# Designing an antibody against a prenyltransferase beta subunit

The target was a sequence from Rhodopirellula maiorica, described as the beta subunit of a geranylgeranyltransferase or farnesyltransferase and possibly representing just one domain of it.

Target sequence: MDHTATIEFLSEMQSDEGGMTANTRIPFADLLSTCTGLITLVDLDATSVVNVGAMQKYARMMQRSPGGFVGLSLDDTTDVEYTFYGIASLALCESVIQG

The starting binder was an antibody Fv with a heavy chain (HC) and a light chain (LC): VH: EVQLQESGPSLVKPSQTLSLTCSVTGDSSKYFAWSWIRKFPGNKLEYMGYIFNNGVSDYHPSLKSRISITRDTSKNQYYLQLNSVTTEDTATYYCASDNGDVWGAGTTVTVSS VL: DIVLTQSPATLSVTPGDSVSLSCRASQSINKNLHWYQQKSHESPRLLIKYASTLVSGIPSRFSGSGSGTDFTLSINSVETEDFGMYFCQQEYSALYTFGGGTKLEIK

Folding the sequences together gives this model.
Amino acid sequence: MDHTATIEFLSEMQSDEGGMTANTRIPFADLLSTCTGLITLVDLDATSVVNVGAMQKYARMMQRSPGGFVGLSLDDTTDVEYTFYGIASLALCESVIQG
Amino acid sequence: EVQLQESGPSLVKPSQTLSLTCSVTGDSSKYFAWSWIRKFPGNKLEYMGYIFNNGVSDYHPSLKSRISITRDTSKNQYYLQLNSVTTEDTATYYCASDNGDVWGAGTTVTVSS
Amino acid sequence: DIVLTQSPATLSVTPGDSVSLSCRASQSINKNLHWYQQKSHESPRLLIKYASTLVSGIPSRFSGSGSGTDFTLSINSVETEDFGMYFCQQEYSALYTFGGGTKLEIK
């Protein structure tokens, strides 16, 4: 399978917030897209096409003080699914950065 | 256009807490995070930590046990507290947008008896 | 921590000379490297983002190159306002680090 087009698509999904958007028409990053996009880049050995430090900050920003993560920056409601994506994103970012 | 200004004491005694304020004026709407950086005598820069607009913060591991970065959204101000200071904390302290676009003028703090 | 080593520590030049400043990272940081200038009695000013992207308003005599561990800031035909300190900074990790700096001074 040709991975070049997939990697190029993912490289364009990182927003100014640092997370990833679901596609070019959605202006907001979300934790699902961020986590799944990062997992895909790790699997394709292509994490160099995104700013992993910015993703780390984005995932950290989604964490709320009572615990749990939100899926969008404007969302106030934590849930279990987004908490998984947040923790996974942070763990993946740390793994990439540590080498 | 946005402007940053640091304020606080210029002299702090050892073992006390250093408290600084960063005041943000102008249109800050395009900035997501704010940071504190210090410059030691001898021109060495240290990134201390950051805070997002929603109040979530993180700190460099070497400072984590004694640093706090907080905010007051009603005043558009960000605060640095550094506990248990020693003479090695003597530096010029800057606040900046975390993307490095805008810096305050800096405030020099001397830690001395 | 990602350590950034800048060399030389001091570079003495005459206006009109062209110079290169080095920054070496302790691990690969891709292109996540920024360059700052700090003149005497001024705050740091961002010059170059992501190794090679010139910040708006910065003179075109400044340029950056490199990837991985080795990075270079170049100044083509140094002007008198260019003297001061130059720092590299990594954004590969969320908790940034700076290099030790290079002082550019008049010969």

The site was mostly helical, running from Thr47 to Met61 and taking in Val96 to Gln98, with Val50, Asn51 and Gln63 in loops. It offered positive charges at Lys57 and Arg60, polar amides, and the hydrophobic side chains of Met61 and Ile97.

Antibody residues carry HC or LC, and residues without a prefix belong to the target. Numbering is sequential along each chain rather than following an antibody scheme. Every structure and every verdict on binding here was computed, not measured.

## 1. LC A94S

LC A94S, in CDR-L3, was predicted to weaken binding relative to the starting design. The alanine had rested against Gln56 and Lys57 and hydrogen-bonded to both through its backbone. Serine kept the packing and a hydrogen bond to Gln56, but lost the bond to Lys57. Its hydroxyl probably did not repay the disturbance to the backbone, and alanine stayed.

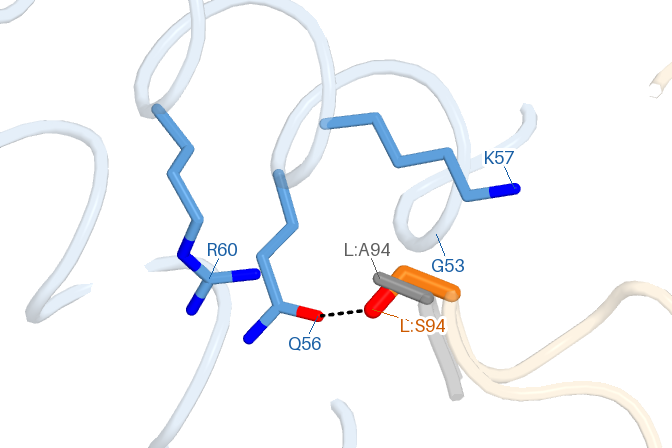
LC A94S is shown with Gly53, Gln56, Lys57 and Arg60, with the old side chain gray, the new one orange and target residues blue. Here and below, any dashes link polar atoms that lie close in one sampled model; some don't hold up in repeat predictions, and the text doesn't count them.

## 2. LC N32L

With LC N32L, in CDR-L1, the design came out ahead in the prediction. Asparagine had hydrogen-bonded to Asn51, whereas leucine packed against it, and LC Tyr50 also lost its bond to Asn51. Burying a polar group costs it its water partners, so nonpolar cover may have been worth more here than these bonds. This became the best design so far.

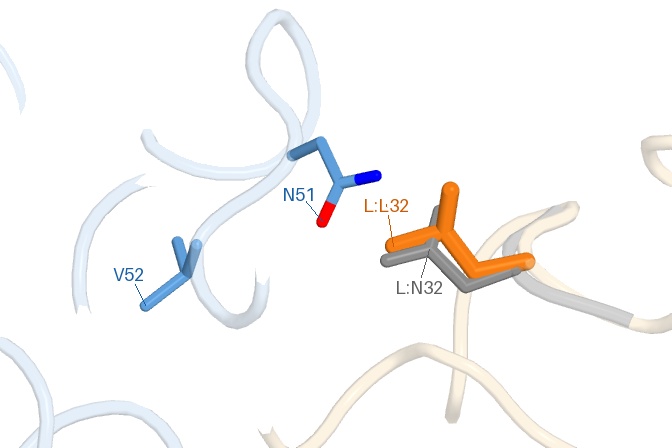
LC N32L is shown beside Asn51 and Val52.

## 3. HC V56Y

The variant with HC V56Y, in CDR-H2, was expected to be a weaker binder. Tyrosine lay against Arg60 and Met61 just as valine had, and HC Asn54 gained contact with Met61. The larger ring found no new partner, but the contacts do not clearly explain the loss. Valine was retained.

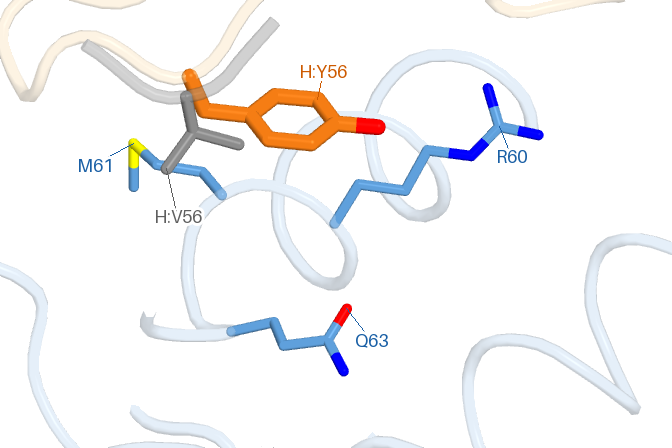
HC V56Y is shown with Arg60, Met61 and Gln63.

## 4. HC F52L

HC F52L, also in CDR-H2, was predicted to strengthen binding. Leucine preserved phenylalanine's packing against Lys57 and Met61 and reached Arg60 too. Nearby, HC Asn54 gained contact with Met61 and hydrogen bonds to the backbone of Arg60 and Gln63.

In exchange, HC Tyr47 lost its bond to Lys57, LC Tyr96 its packing on Lys57, and HC Val56 its packing on Met61. The smaller side chain may have let the loop settle more closely on the helix. The substitution was carried forward.

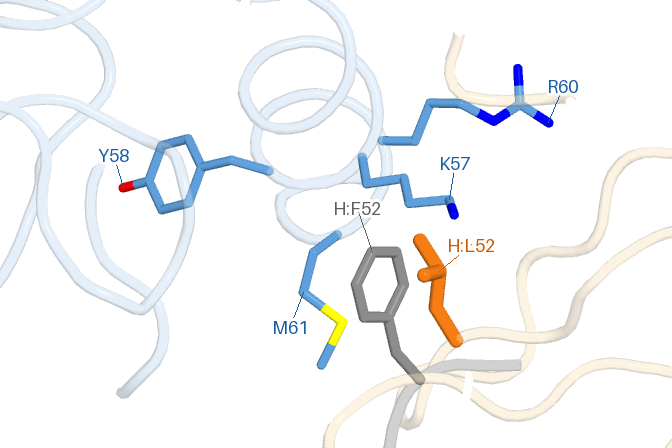
HC F52L is shown among Lys57, Tyr58, Arg60 and Met61.

## 5. LC E91S

LC E91S, in CDR-L3, fell behind the best design so far in the prediction. Glutamate had hydrogen-bonded to Asn51, while serine only grazed Asn51 and Gly53. Serine was probably too short to bridge the gap, so glutamate remained.

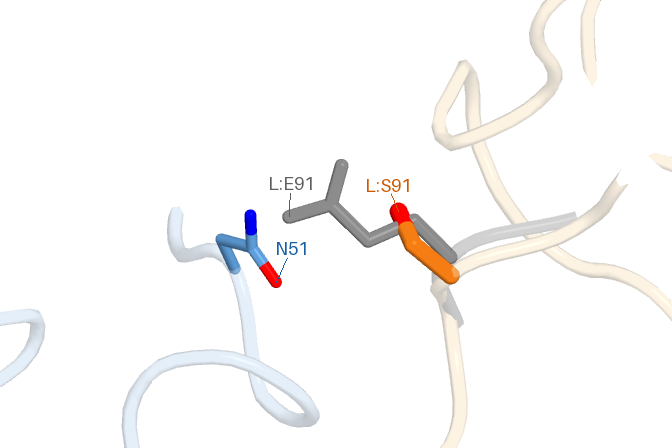
LC E91S is shown next to Asn51.

## 6. HC D58K, LC L32Y and LC Y96T

Together, HC D58K, LC L32Y and LC Y96T were predicted to weaken binding greatly. Beforehand, HC Asp58 had lain against Arg60, LC Leu32 had covered Asn51, and LC Tyr96 had hydrogen-bonded to Lys57. The variant could not be placed reliably on the target, so its contacts are unknown.

Lysine might repel Arg60, and threonine might fall short of Lys57, but no single substitution can be blamed. All three were dropped.

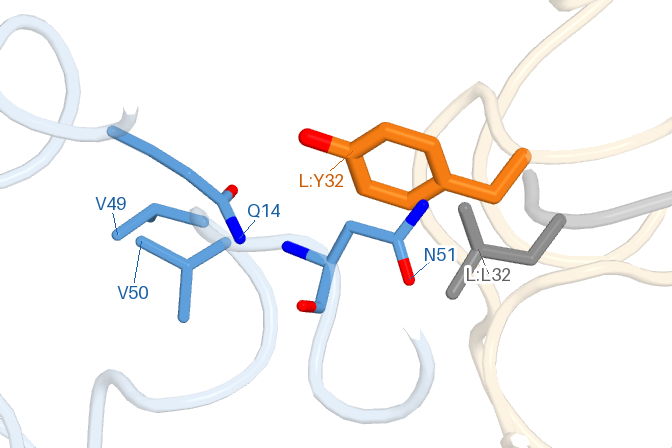
LC L32Y is shown with Gln14, Val49, Val50 and Asn51.

## 7. HC Y50I

HC Y50I, in CDR-H2, came out far behind in the prediction. Tyrosine had packed against Lys57 and hydrogen-bonded to Arg60. Isoleucine touched Lys57 and Met61 but had no hydroxyl to offer, and the antibody shifted on the target.

HC Leu52 lost Lys57 and Arg60, and HC Asn54 lost its bond to the Arg60 backbone. New contacts, including a bond from HC Tyr47 to Lys57, apparently did not compensate. Tyrosine was kept.

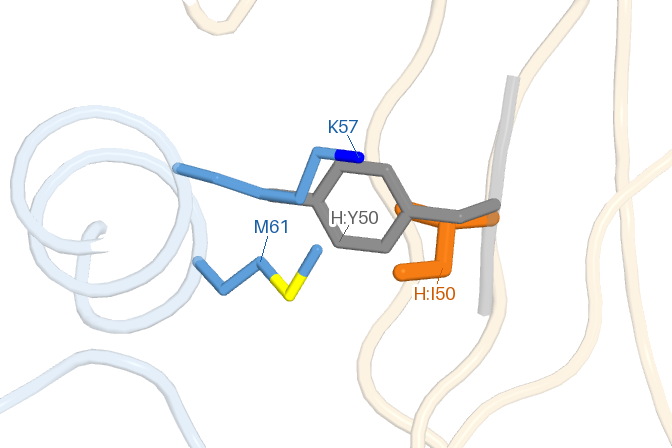
HC Y50I is shown with Lys57 and Met61, with the old binder laid onto the new pose.

## 8. HC D98E

HC D98E, in CDR-H3, left predicted binding essentially unchanged. Both acids formed a salt bridge with Lys57. Glutamate also packed against that lysine, and HC Val56 picked up Gln63, without clear benefit. Charge seemed to matter more than length, and aspartate stayed.

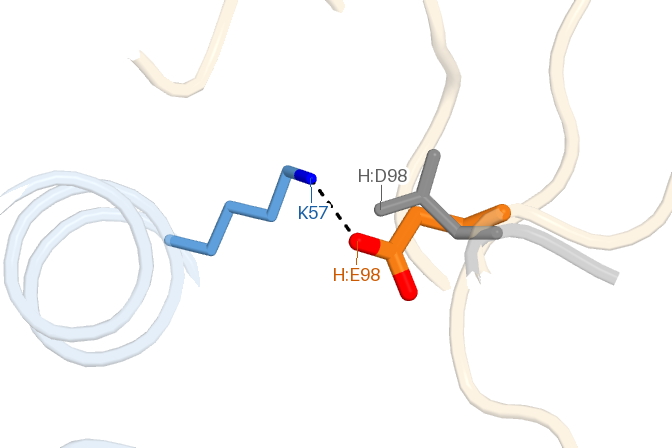
HC D98E is shown with Lys57.

## 9. HC Y50L

The design carrying HC Y50L was expected to be a much weaker binder. No dependable binding arrangement emerged, so leucine's contacts cannot be described. Like isoleucine, it lacked the ring and hydroxyl with which tyrosine had engaged Lys57 and Arg60, which may explain the result. It was discarded.

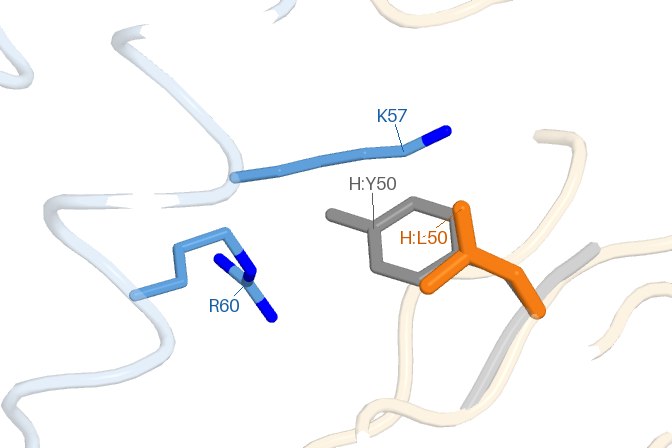
HC Y50L is shown with Lys57 and Arg60, with the variant laid onto the earlier design's pose.

## 10. HC Y50M

For HC Y50M, the prediction was a large loss of binding. Methionine still packed against Lys57 but gave up the hydrogen bond to Arg60. HC Asn54, HC Val56 and HC Ser57 also lost interactions with Arg60, although LC Tyr92 gained Val52.

Taken together, the replacements suggested that hydrophobic packing alone was insufficient and that HC Tyr50 helped hold its loop against Arg60. It remained in place.

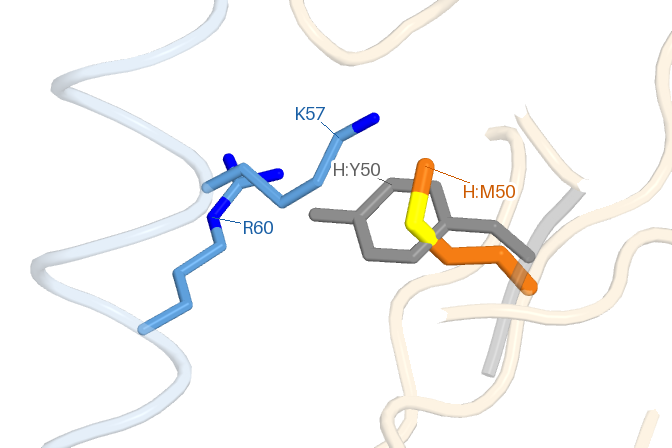
HC Y50M is shown beside Lys57 and Arg60.

## 11. HC L52I, HC N53H and LC Y92R

The combination of HC L52I, HC N53H and LC Y92R came out behind in the prediction. HC Ile52 kept leucine's partners, HC His53 reached Met61 where asparagine had made no lasting contact, and HC Asp98 added packing against Lys57.

In CDR-L3, LC Arg92 preserved the backbone pairing with Gly53 but lost tyrosine's packing on Ile97 and its bond to the Val96 backbone. LC Gln27 also let go of Ile97. A charged side chain may suit this hydrophobic patch poorly, though that substitution was not tested alone. None was kept.

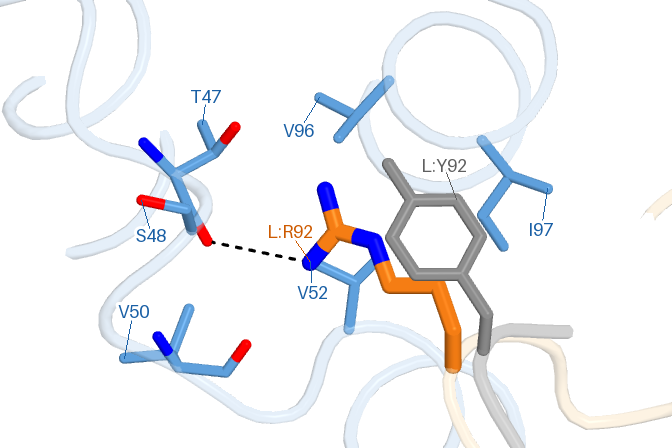
LC Y92R is shown with Thr47, Ser48, Val50, Val52, Val96 and Ile97.

## 12. HC N99D

HC N99D, in CDR-H3, yielded a design expected to be a stronger binder. Neither side chain touched the target consistently. Elsewhere, HC Val56 met Gln63, LC Ile2 met Ile97, and LC Asn30 traded packing on Ser48 for a bond to its backbone. Bonds from HC Ser57 to Arg60 and from LC Gln27 to Ile97 disappeared.

These scattered changes give no clear cause, though extra negative charge might complement the basic site from a distance. This became the best design so far.

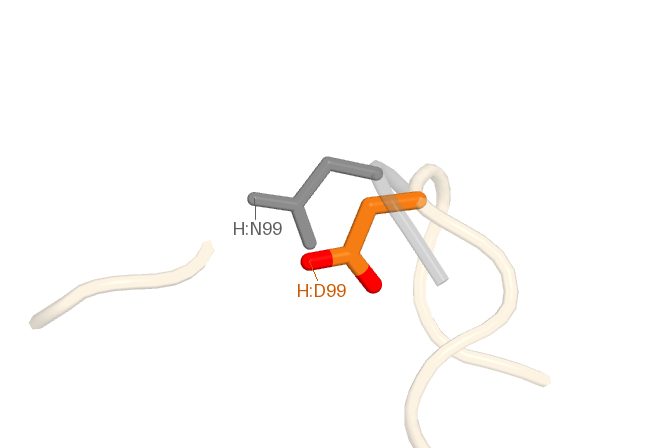
HC N99D is shown with no target residue close enough to draw.

## 13. LC E91S

Applied to the updated design, LC E91S was predicted to weaken binding sharply. Serine again lost glutamate's bond to Asn51 and only brushed Asn51 and Gly53. This time LC Tyr92 also lost contact with Val96. The loss in both backgrounds supported a need for a long hydrogen-bonding side chain, and glutamate stayed.

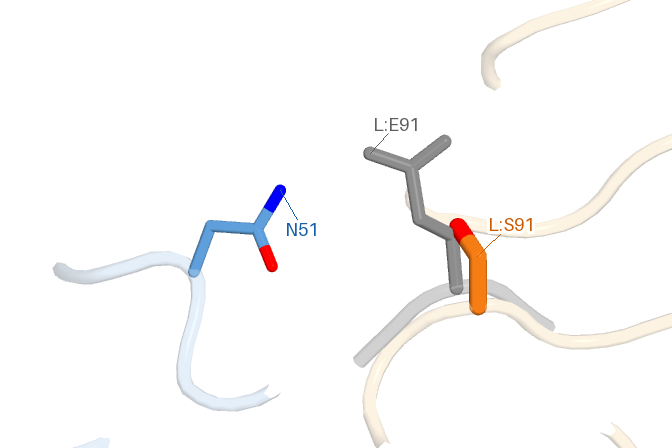
LC E91S is shown with Asn51.

## 14. HC V56N, HC G100L and LC S93G

HC V56N, HC G100L and LC S93G jointly came out ahead in the prediction. Where valine had packed against Arg60 and Gln63, HC Asn56 hydrogen-bonded to their backbone, a task suited to a small amide. HC position 100, in CDR-H3, made no lasting target contact before or after.

LC Gly93 gave up serine's packing on Ile97 and only skimmed the target, but neighboring LC Tyr92 gained hydrogen bonds to Thr47 and Val52. Glycine may have allowed the loop to adjust. The credit cannot be divided, and all three substitutions were carried forward.

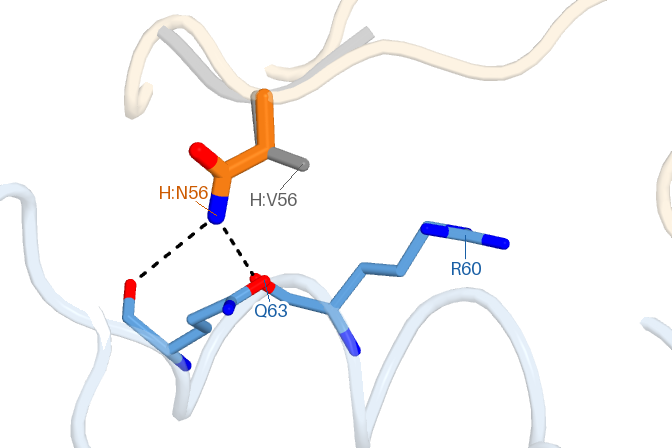
HC V56N is shown with Arg60 and Gln63.

## 15. LC L32W

With LC L32W, the design came out about level in the prediction. Tryptophan kept leucine's packing against Asn51 and extended it to Val50. The position apparently had room for a large ring but gained little from it, so leucine was retained.

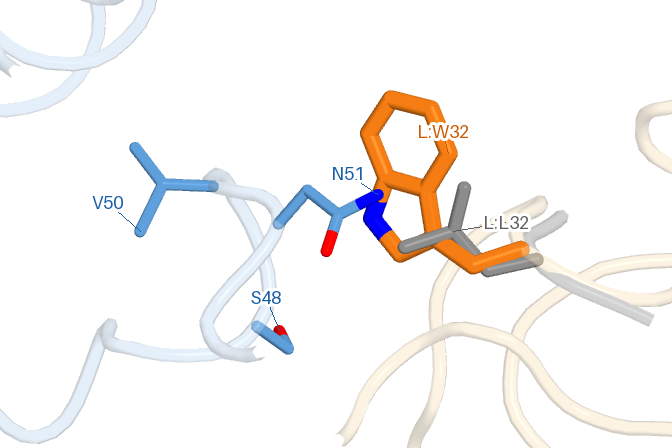
LC L32W is shown with Ser48, Val50 and Asn51.

## The resulting design

The best design overall came from step 14 and carried HC F52L, V56N, N99D and G100L with LC N32L and S93G. Its interface was modelled with confidence, and it was expected to be a much stronger binder than the starting antibody.

Final sequence: VH: EVQLQESGPSLVKPSQTLSLTCSVTGDSSKYFAWSWIRKFPGNKLEYMGYILNNGNSDYHPSLKSRISITRDTSKNQYYLQLNSVTTEDTATYYCASDDLDVWGAGTTVTVSS VL: DIVLTQSPATLSVTPGDSVSLSCRASQSINKLLHWYQQKSHESPRLLIKYASTLVSGIPSRFSGSGSGTDFTLSINSVETEDFGMYFCQQEYGALYTFGGGTKLEIK

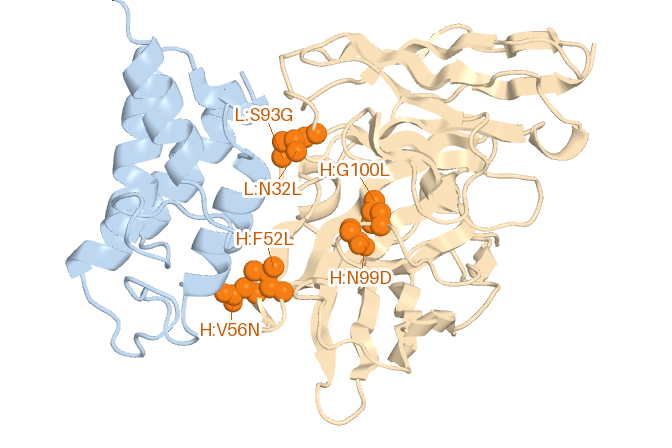
The whole final complex is shown with the target pale blue, the binder pale orange and side chains that differ from the start as orange spheres.

## What this target wants from a binder

Around Lys57, Arg60 and Met61, the predictions favored tyrosine at HC 50, leucine over phenylalanine at HC 52, and either acid at HC 98. HC Asp58 and LC Tyr96 supplied further polar partners for the basic residues, while HC Asn54 and HC Asn56 engaged the target backbone. Aspartate was preferred at HC 99 despite making no steady contact.

At Asn51, the predictions favored a hydrogen bond from LC Glu91 and nonpolar cover from LC 32. They also favored alanine over serine at LC 94. LC Tyr92 spanned the patch from Thr47 to Ile97, although its importance, like the benefit of HC Asn56, HC Leu100 and LC Gly93, was tested only in combination.

The clearest things to avoid, by prediction, were aliphatic replacements for HC Tyr50 and shortening LC Glu91 to serine. Added aromatic bulk brought no advantage at HC 56 or LC 32.